Mutations in an antibody Fv modelled against a bacterial aryl-sulfate sulfotransferase

The target was a bacterial aryl-sulfate sulfotransferase, possibly a single domain of it. The site comprised several helical stretches and their adjoining loops.

Target sequence: MIRKHSATLHGHRTSFSLEDEFWAELKTIAASRSMPLAALISEIDDHRPPDSNLSSALRLHVLAWAKDGSGRPAVSDGMHENKGLKPVA

Starting Fv: VH: QVQLVQSGAEVKKPGASVKVSCKAFGYTSLDDIIHWVRQAPGQGLEWVGWILPSSGLTNYAQKFQGRVTMTRDTSISTAYMELSRLRSDDTAVYYCARQPRYRIGLSIWGQGTMVTVSS VL: DIQMTQSPSSVSASVGDRVTIACRASESVRYLLNWYQQRPGKAPQLLIYAASNLESGVPSRFSGSGSGTDFTLTINSLQPEDFATYYCQQQSENGLTFGGGTKLEIK

Predicted starting complex, target first:
């Protein structure tokens, strides 16, 4: 489910839309980097290309995190795909 | 392939300050977090804080708020930790360690810097 | 602050034994838990990240399990080089907390 979120970045209110699974993973990434979620979002915003919107940059960051395999426990042989994204309940 | 090399041992009196350096060699990314962790003699590990070299953003453990300052010089791939108003219980080995941007865990550690605070 | 409790504080074991070290968090840390080995006189080294993932170069006799509040590091077929102190460590957006350590003594 896509939801609107907002954050104050460098003194400016900024809004973006994310699926619940991406939002949950951003919170996990913030915890795993020992930083507040707003600080993580600000860091991602600071690195994004000028022609990229924030929602896209956030999703791409989650994708990079998931591809490195550092955000989820290993699974046993023949079991499961990546559990980096939680199903919408 | 990344190495973190720290400055040499320091002996300080109570009330002084100390500044420890941590220089990165090999492949480095300014988006990797540099953590500082200390270990008093015979004791466990205690997190002091971190710095993100790309922006200079820091996060300090509450215990050290007001006494610690972390900085970096990206032109020489070096992070610094300065601890002020030293007391005898600040005697410890101080480590820097790197966390990759896209991964949890402190995967590369410096060799440690012994800081001794004695009168 | 999330407190991390390790048990036992020390353990003696023989080469070839299976050793299990426990780590308990005061509240759920999900899978955001790491294990480190520290040999005497050396810096810590990462063994296990995100509860169960082996760091590159770590022997397969090391394994990690658990989630939430209860975590375990297991060393199968203990070797002489495994004499060290082991630390668990959680990460949260407010910072890092280490367990008190477990000293593994051979014999």
């Amino acid at each position: 489910m896509i939801r609107k979120h907002s954050a104050t970045l460098h003194g400016h209110r900024t809004s973006f839309s994310l699926e619940d699974e991406f939002w949950a993973e951003l919170k996990t990434i913030a915890a795993s980097r020992s930083m507040p979620l707003a600080a993580l979002i600000s860091e991602i915003d600071d690195h994004r290309p000028p022609d990229s919107n924030l929602s896209s940059a956030l999703r791409l960051h989650v994708l990079a995190w998931a591809k490195d395999g550092s955000g989820r426990p290993a699974v046993s042989d023949g079991m499961h795909e990546n559990k980096g994204l939680k199903p919408v309940a | 392939q990344v190495q973190l090399v720290q400055s040499g041992a320091e002996v300080k009196k109570p009330g002084a300050s100390v500044k420890v350096s941590c220089k990165a060699f090999g492949y480095t990314s300014l988006d990797d977090i540099i953590h500082w962790v200390r270990q008093a003699p015979g004791q466990g590990l205690e997190w002091v804080g971190w710095i993100l070299p790309s922006s200079g953003l820091t996060n300090y453990a509450q215990k050290f708020q007001g006494r610690v300052t972390m900085t970096r010089d990206t032109s020489i791939s070096t992070a610094y930790m300065e601890l002020s108003r030293l007391r005898s219980d600040d005697t410890a080995v101080y480590y820097c360690a790197r966390q990759p941007r896209y991964r949890i865990g402190l995967s590369i550690w410096g060799q440690g810097t012994m800081v001794t605070v004695s009168s | 602050d999330i407190q991390m409790t390790q048990s036992p504080s020390s353990v003696s074991a023989s080469v070839g034994d299976r050793v299990t070290i426990a780590c308990r968090a005061s509240e759920s840390v999900r899978y955001l838990l790491n294990w480190y080995q520290q040999r005497p006189g050396k810096a810590p080294q990462l063994l296990i990240y995100a509860a169960s993932n082996l760091e590159s170069g770590v022997p397969s006799r090391f394994s990690g399990s658990g989630s939430g509040t209860d975590f375990t590091l297991t060393i199968n077929s203990l070797q002489p080089e495994d004499f060290a102190t082991y630390y668990c460590q959680q990460q949260s957006e407010n910072g890092l907390t280490f367990g008190g350590g477990t000293k593994l003594e051979i014999k």

Residues were numbered sequentially along each chain, not by an antibody convention. All structures and binding effects were computed rather than measured, and may be mistaken.

In the starting model, heavy-chain W50, N59 and Q99 and light-chain Q91 formed hydrogen bonds around target S32 and S34. The third heavy-chain binding loop, CDR-H3, reached target E43 and the helix bearing H61 and W65, while light-chain CDR-L1 lay against target T28, A31 and R72. Each design added one mutation to the running best, initially this Fv.

The first design carried heavy-chain R101I, whose predicted consequence was worse binding. The CDR-H3 arginine had formed a salt bridge with target E43 and rested against H61, despite the nearby positive charge of target R33. Isoleucine is shorter and uncharged, so loss of the bridge was a plausible cause, although the variant could not be placed reliably.

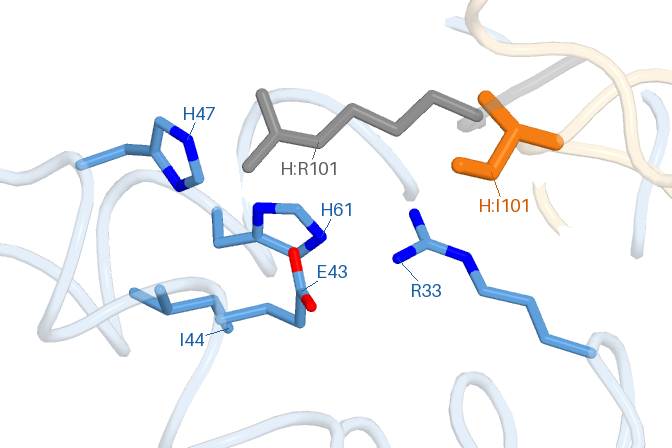
Heavy-chain R101I, with the old side chain gray, the new one orange and target R33, E43, I44, H47 and H61 blue. In every panel, a dashed line is a polar contact in that particular model; the description keeps to bonds found in a majority of the models.

Under heavy-chain R101Y, the interface was predicted to become weaker. No dependable pose emerged. Tyrosine offers bulk and a hydrogen-bonding hydroxyl, but these apparently could not replace a positive charge facing target E43.

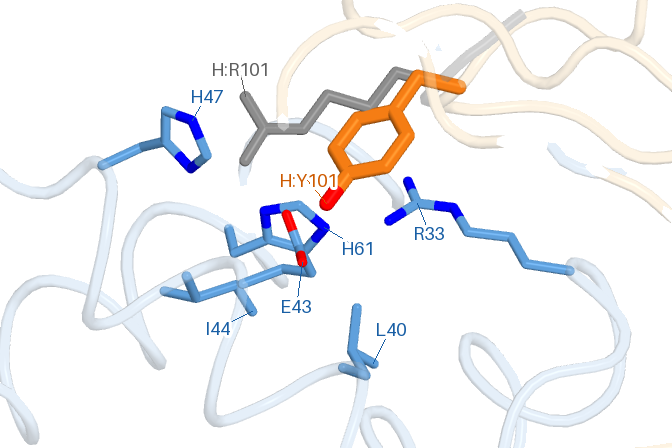
Heavy-chain R101Y with target R33, L40, E43, I44, H47 and H61.

Given heavy-chain Y102M, the variant was expected to roughly equal the running best, and it was not adopted. The CDR-H3 tyrosine had lain against target H61, A64, W65 and D68, and methionine retained all but D68. Heavy-chain R101 also left target H61, and light-chain Y31 lost its hydrogen bond to target R72. A long, flexible nonpolar side chain seemed able to stand in for the ring along this helix.

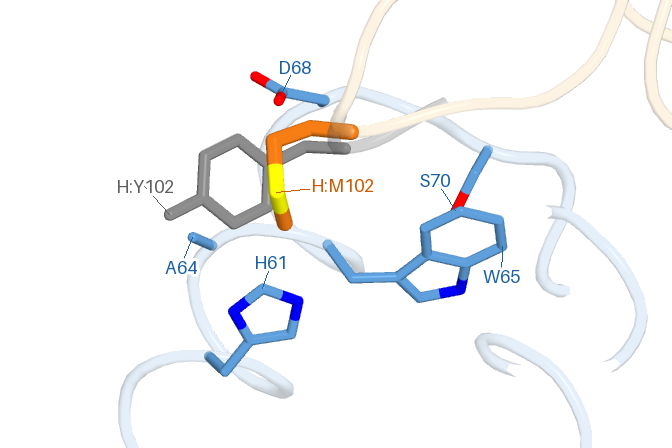
Heavy-chain Y102M with target H61, A64, W65, D68 and S70.

With heavy-chain L57F, the Fv was predicted to bind less avidly. The CDR-H2 leucine had only grazed target A39, and the variant's placement was uncertain. A rigid ring may have fitted this edge less well, but so faint a contact explained little.

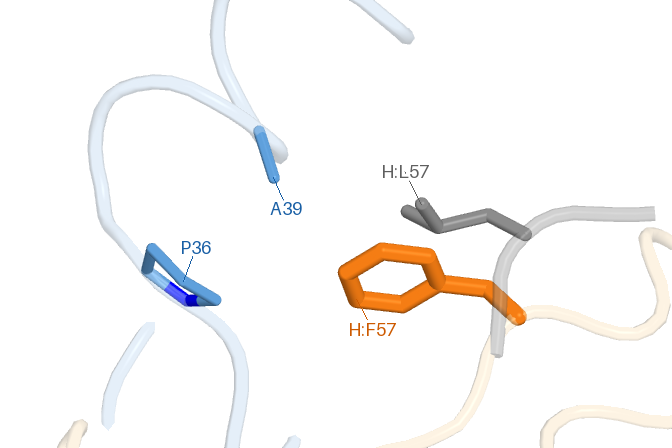
Heavy-chain L57F with target P36 and A39.

For heavy-chain I34V, relative to the running best, computed binding improved greatly, and the mutation was carried forward. Neither residue at this CDR-H1 position made lasting contact with the target, so contacts did not explain the gain. Valine is one carbon smaller and might have altered how the loop settled, including neighbouring heavy-chain I33, which touched target R33.

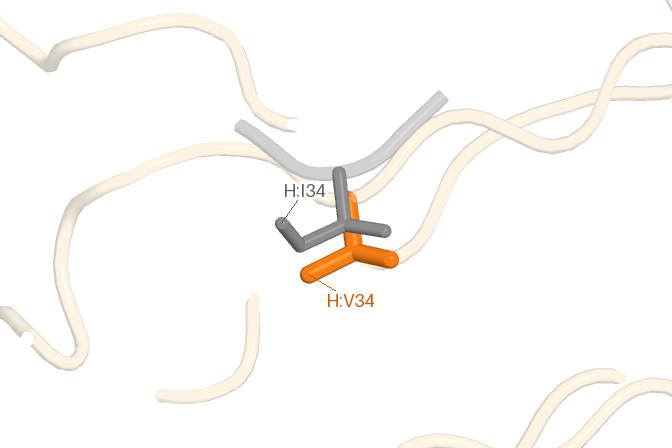
Heavy-chain I34V, with no target residue near enough to be drawn.

The predicted binding outlook for light-chain N53S was strongly negative. In the running best, this CDR-L2 asparagine had leaned on target G71 and hydrogen-bonded to its backbone. Serine held no stable contact, and heavy-chain Y102 drew away from target D68. The shorter side chain probably could not reach the loop as the amide had.

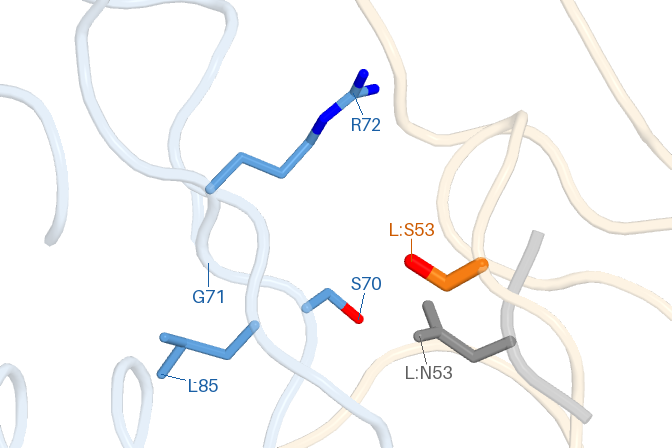
Light-chain N53S with target S70, G71, R72 and L85.

Next came light-chain L32F, whose modelled consequence was much worse binding. The CDR-L1 leucine had sat against target A31, whereas phenylalanine gave no trustworthy pose. Packing against an alanine brings a side chain close to the helix backbone, perhaps leaving too little room for a ring.

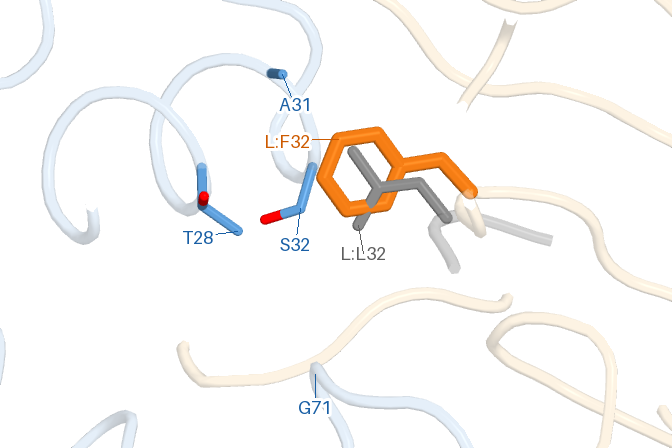
Light-chain L32F with target T28, A31, S32 and G71.

Under light-chain A50G, the computed interface became weaker. The CDR-L2 alanine had brushed target G71 and P73, while glycine brushed only G71. New packing of light-chain Y31 against target G71 and light-chain L32 against target S32 did not compensate. Removing the methyl group may have loosened the antibody loop.

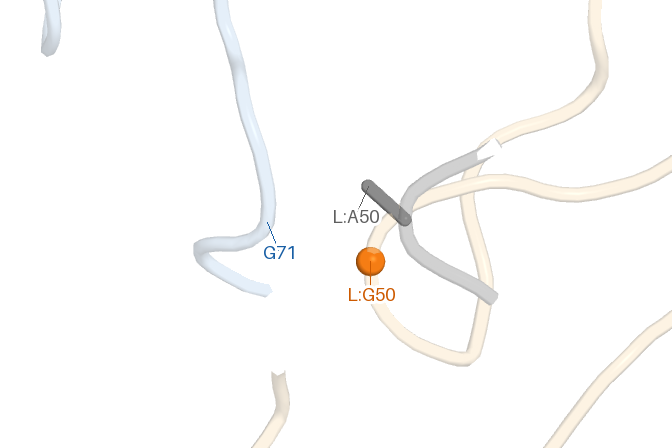
Light-chain A50G with target G71.

Given heavy-chain R101I again, now alongside heavy-chain I34V, the variant was expected to fall far short of the running best. Here the arginine had paired with target E43, rested on H47 and made a backbone hydrogen bond to W65. Isoleucine again left the pose unresolved, consistent with a need for the salt bridge in both backgrounds.

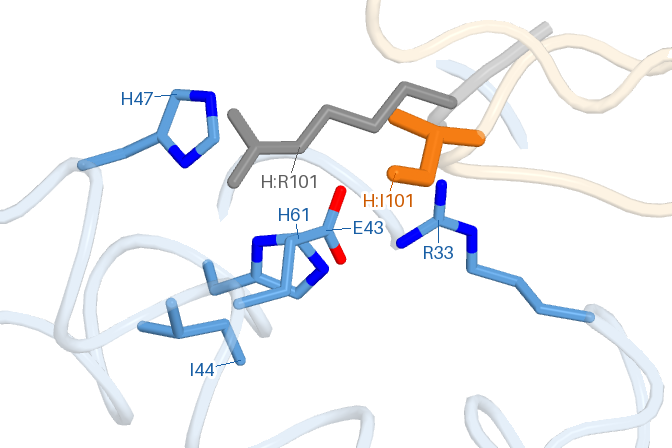
Heavy-chain R101I laid onto the earlier design's pose, with target R33, E43, I44, H47 and H61.

With light-chain Y31E, the Fv was predicted to bind much less avidly. The CDR-L1 tyrosine had nestled against target T28, R72 and P73, and the variant could not be positioned with confidence. Although glutamate could in principle pair with target R72, this patch seemed to favor a broad ring able to cover proline and the arginine's flank.

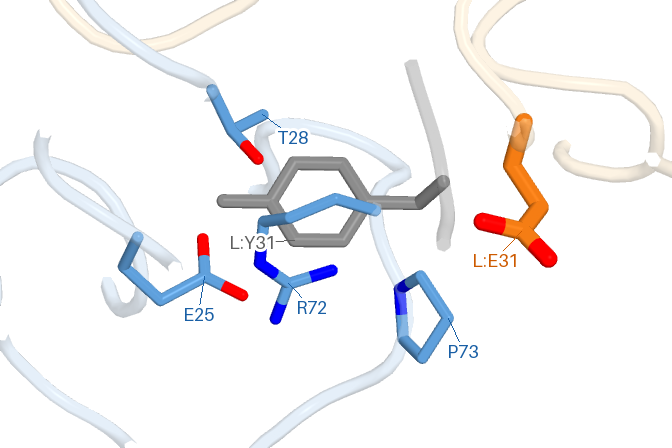
Light-chain Y31E with target E25, T28, R72 and P73.

For light-chain S92R, relative to the running best, modelled binding deteriorated sharply. The CDR-L3 serine had hydrogen-bonded through its backbone to target S34, and arginine yielded no reliable pose. Its length or charge may have been hard to accommodate where the backbone approached the target so closely.

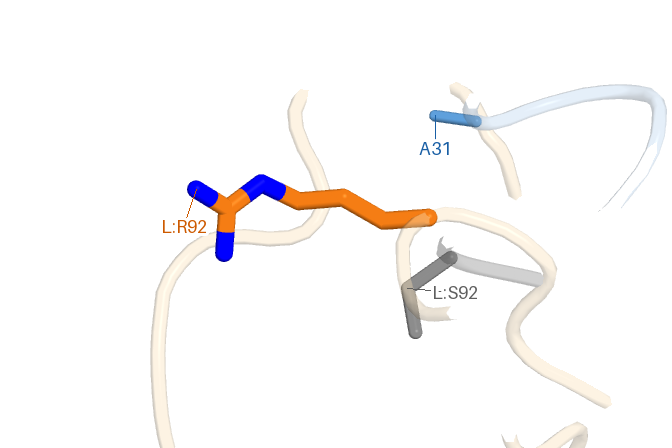
Light-chain S92R laid onto the earlier design's pose, with target A31.

The computed outlook for heavy-chain Y102L was strongly negative. Leucine kept the packing against target A64 and D68 and added a backbone hydrogen bond to S70, but gave up H61 and W65. New hydrogen bonds from heavy-chain R101 to target H61 and from light-chain Y31 to target G71 did not offset this. Since methionine had retained target H61 and W65, the shorter, branched leucine probably lacked the necessary reach.

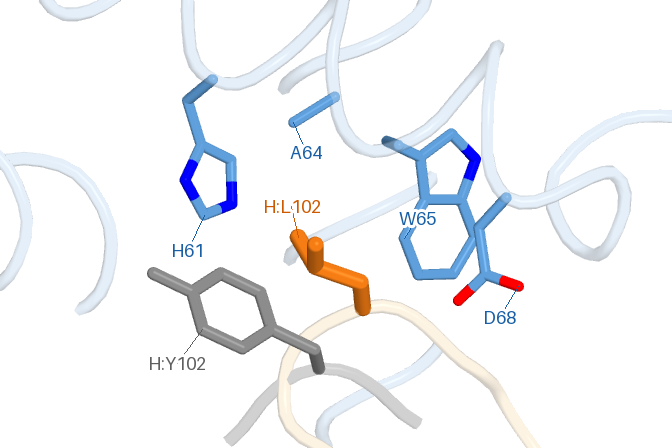
Heavy-chain Y102L with target H61, A64, W65 and D68.

Light-chain S52G followed, and its predicted consequence was much worse binding. The CDR-L2 serine had merely skimmed target G71, and glycine made no persistent contact, while light-chain L32 gained packing against target S32. These small changes did not account for so large a loss, though added loop flexibility could have contributed.

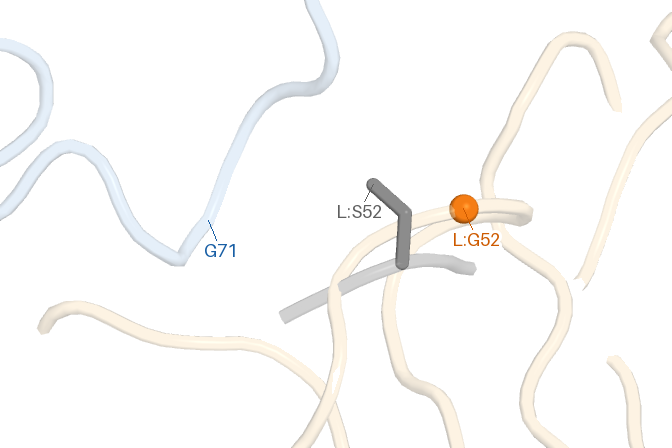
Light-chain S52G with target G71.

Under light-chain S92N, the interface was predicted to become stronger, and this design became the running best. Asparagine preserved serine's backbone hydrogen bond to target S34, so the contacts offered no explanation. A compact, neutral amide might have supported the shape of CDR-L3 without the bulk or charge of arginine.

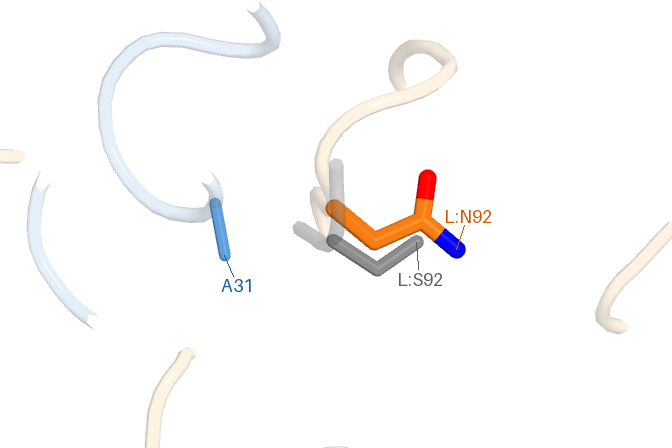
Light-chain S92N with target A31.

Given heavy-chain R103D, the variant was expected to fall far below the running best. The CDR-H3 arginine had pressed against target S70, whereas aspartate only grazed target K83. Hydrogen bonds from heavy-chain R101 to target W65 and from light-chain Q91 to target S34 disappeared, although other contacts formed, including heavy-chain L52 against target E43. Shortening the side chain and reversing its charge may have shifted how the Fv sat.

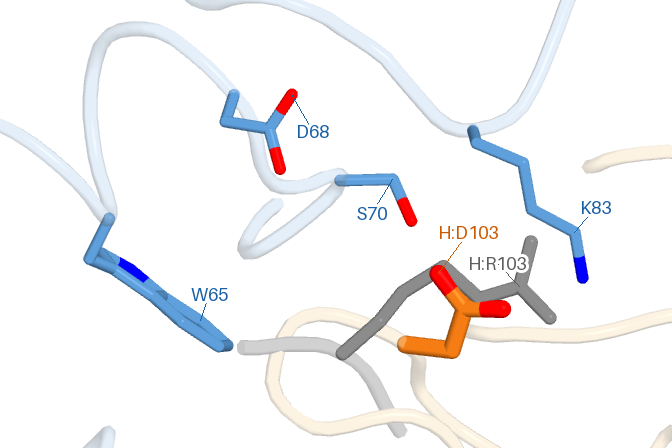
Heavy-chain R103D with target W65, D68, S70 and K83.

With heavy-chain L57V, the modelled Fv bound far less avidly. Valine lost leucine's light touch on target A39. Hydrogen bonds from heavy-chain R101 to target W65 and from light-chain R30 to target T28 also vanished, while gains included one from heavy-chain W50 to the backbone of target R33. Together with the phenylalanine result, this suggested that leucine's size and shape mattered more than its slight contact implied.

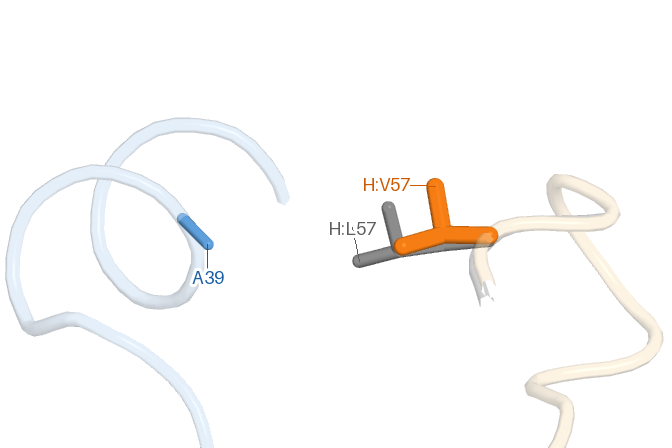
Heavy-chain L57V with target A39.

For heavy-chain Y102S, relative to the running best, predicted binding deteriorated greatly. Tyrosine's packing across target H61, A64, W65 and D68 and its backbone hydrogen bond to S70 gave way to glancing contacts with W65, D68, S70 and G71. Heavy-chain D31 also lost its hydrogen bonds to target R33 and H47, and new light-chain contacts did not make up the difference. Serine was presumably too small to span the helix face.

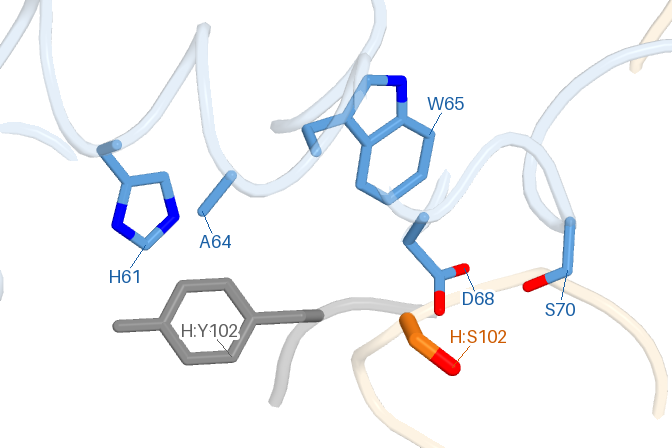
Heavy-chain Y102S with target H61, A64, W65, D68 and S70.

The modelled outlook for heavy-chain R101H was strongly negative. Arginine had engaged target E43, H47 and W65, whereas the histidine variant had no well-defined placement. Histidine is shorter and mostly uncharged at neutral pH, so, like isoleucine and tyrosine, it probably could not sustain the salt bridge.

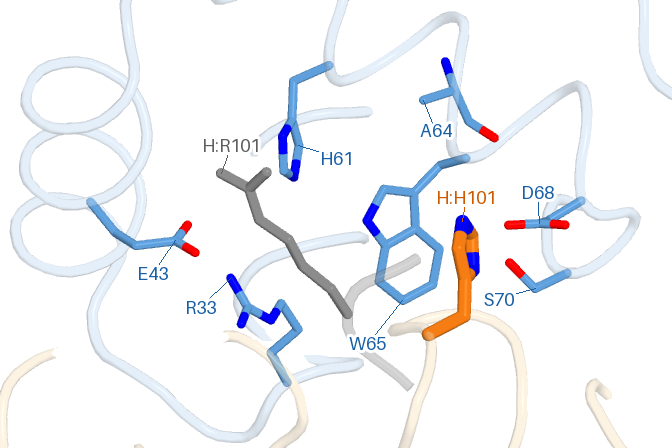
Heavy-chain R101H laid onto the earlier design's pose, with target R33, E43, H61, A64, W65, D68 and S70.

The best design overall combined heavy-chain I34V/light-chain S92N. It was predicted to bind far better than the starting Fv, with moderate confidence in its modelled interface.

Final Fv: VH: QVQLVQSGAEVKKPGASVKVSCKAFGYTSLDDIVHWVRQAPGQGLEWVGWILPSSGLTNYAQKFQGRVTMTRDTSISTAYMELSRLRSDDTAVYYCARQPRYRIGLSIWGQGTMVTVSS VL: DIQMTQSPSSVSASVGDRVTIACRASESVRYLLNWYQQRPGKAPQLLIYAASNLESGVPSRFSGSGSGTDFTLTINSLQPEDFATYYCQQQNENGLTFGGGTKLEIK

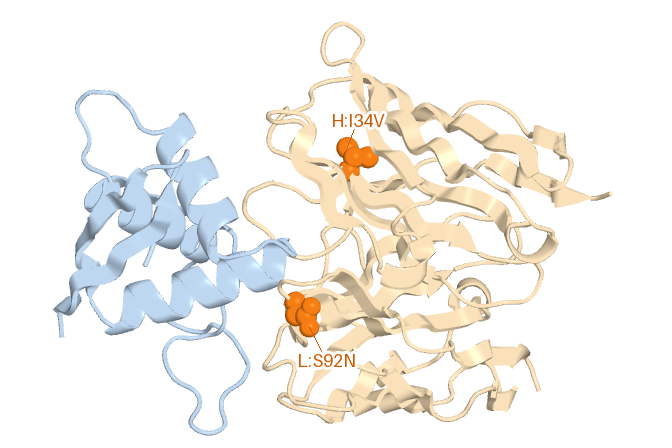
The whole final complex, with the target pale blue, the Fv pale orange and the side chains that differ from the start as orange spheres.

The predictions favored a CDR-H3 with a long, positive side chain at heavy-chain 101 facing target E43, and one at heavy-chain 102 able to reach target H61 and W65, as tyrosine did and methionine did in the starting background. Arginine was preferred to aspartate at heavy-chain 103. They also favored an aromatic ring at light-chain 31 against target R72, leucine at light-chain 32 against target A31, and asparagine at light-chain 53 near target G71. Heavy-chain W50, N59 and Q99 and light-chain Q91 still supplied hydrogen bonds around target S32 and S34, but were never varied.

Both predicted gains came from modest changes that added no direct contact, valine at heavy-chain 34 and asparagine at light-chain 92. The predictions disfavored glycine at light-chain 50 and 52, phenylalanine or glutamate in place of the CDR-L1 packing residues, arginine at light-chain 92, and either enlarging or trimming heavy-chain L57. Most consistently, they argued against giving up the arginine at heavy-chain 101.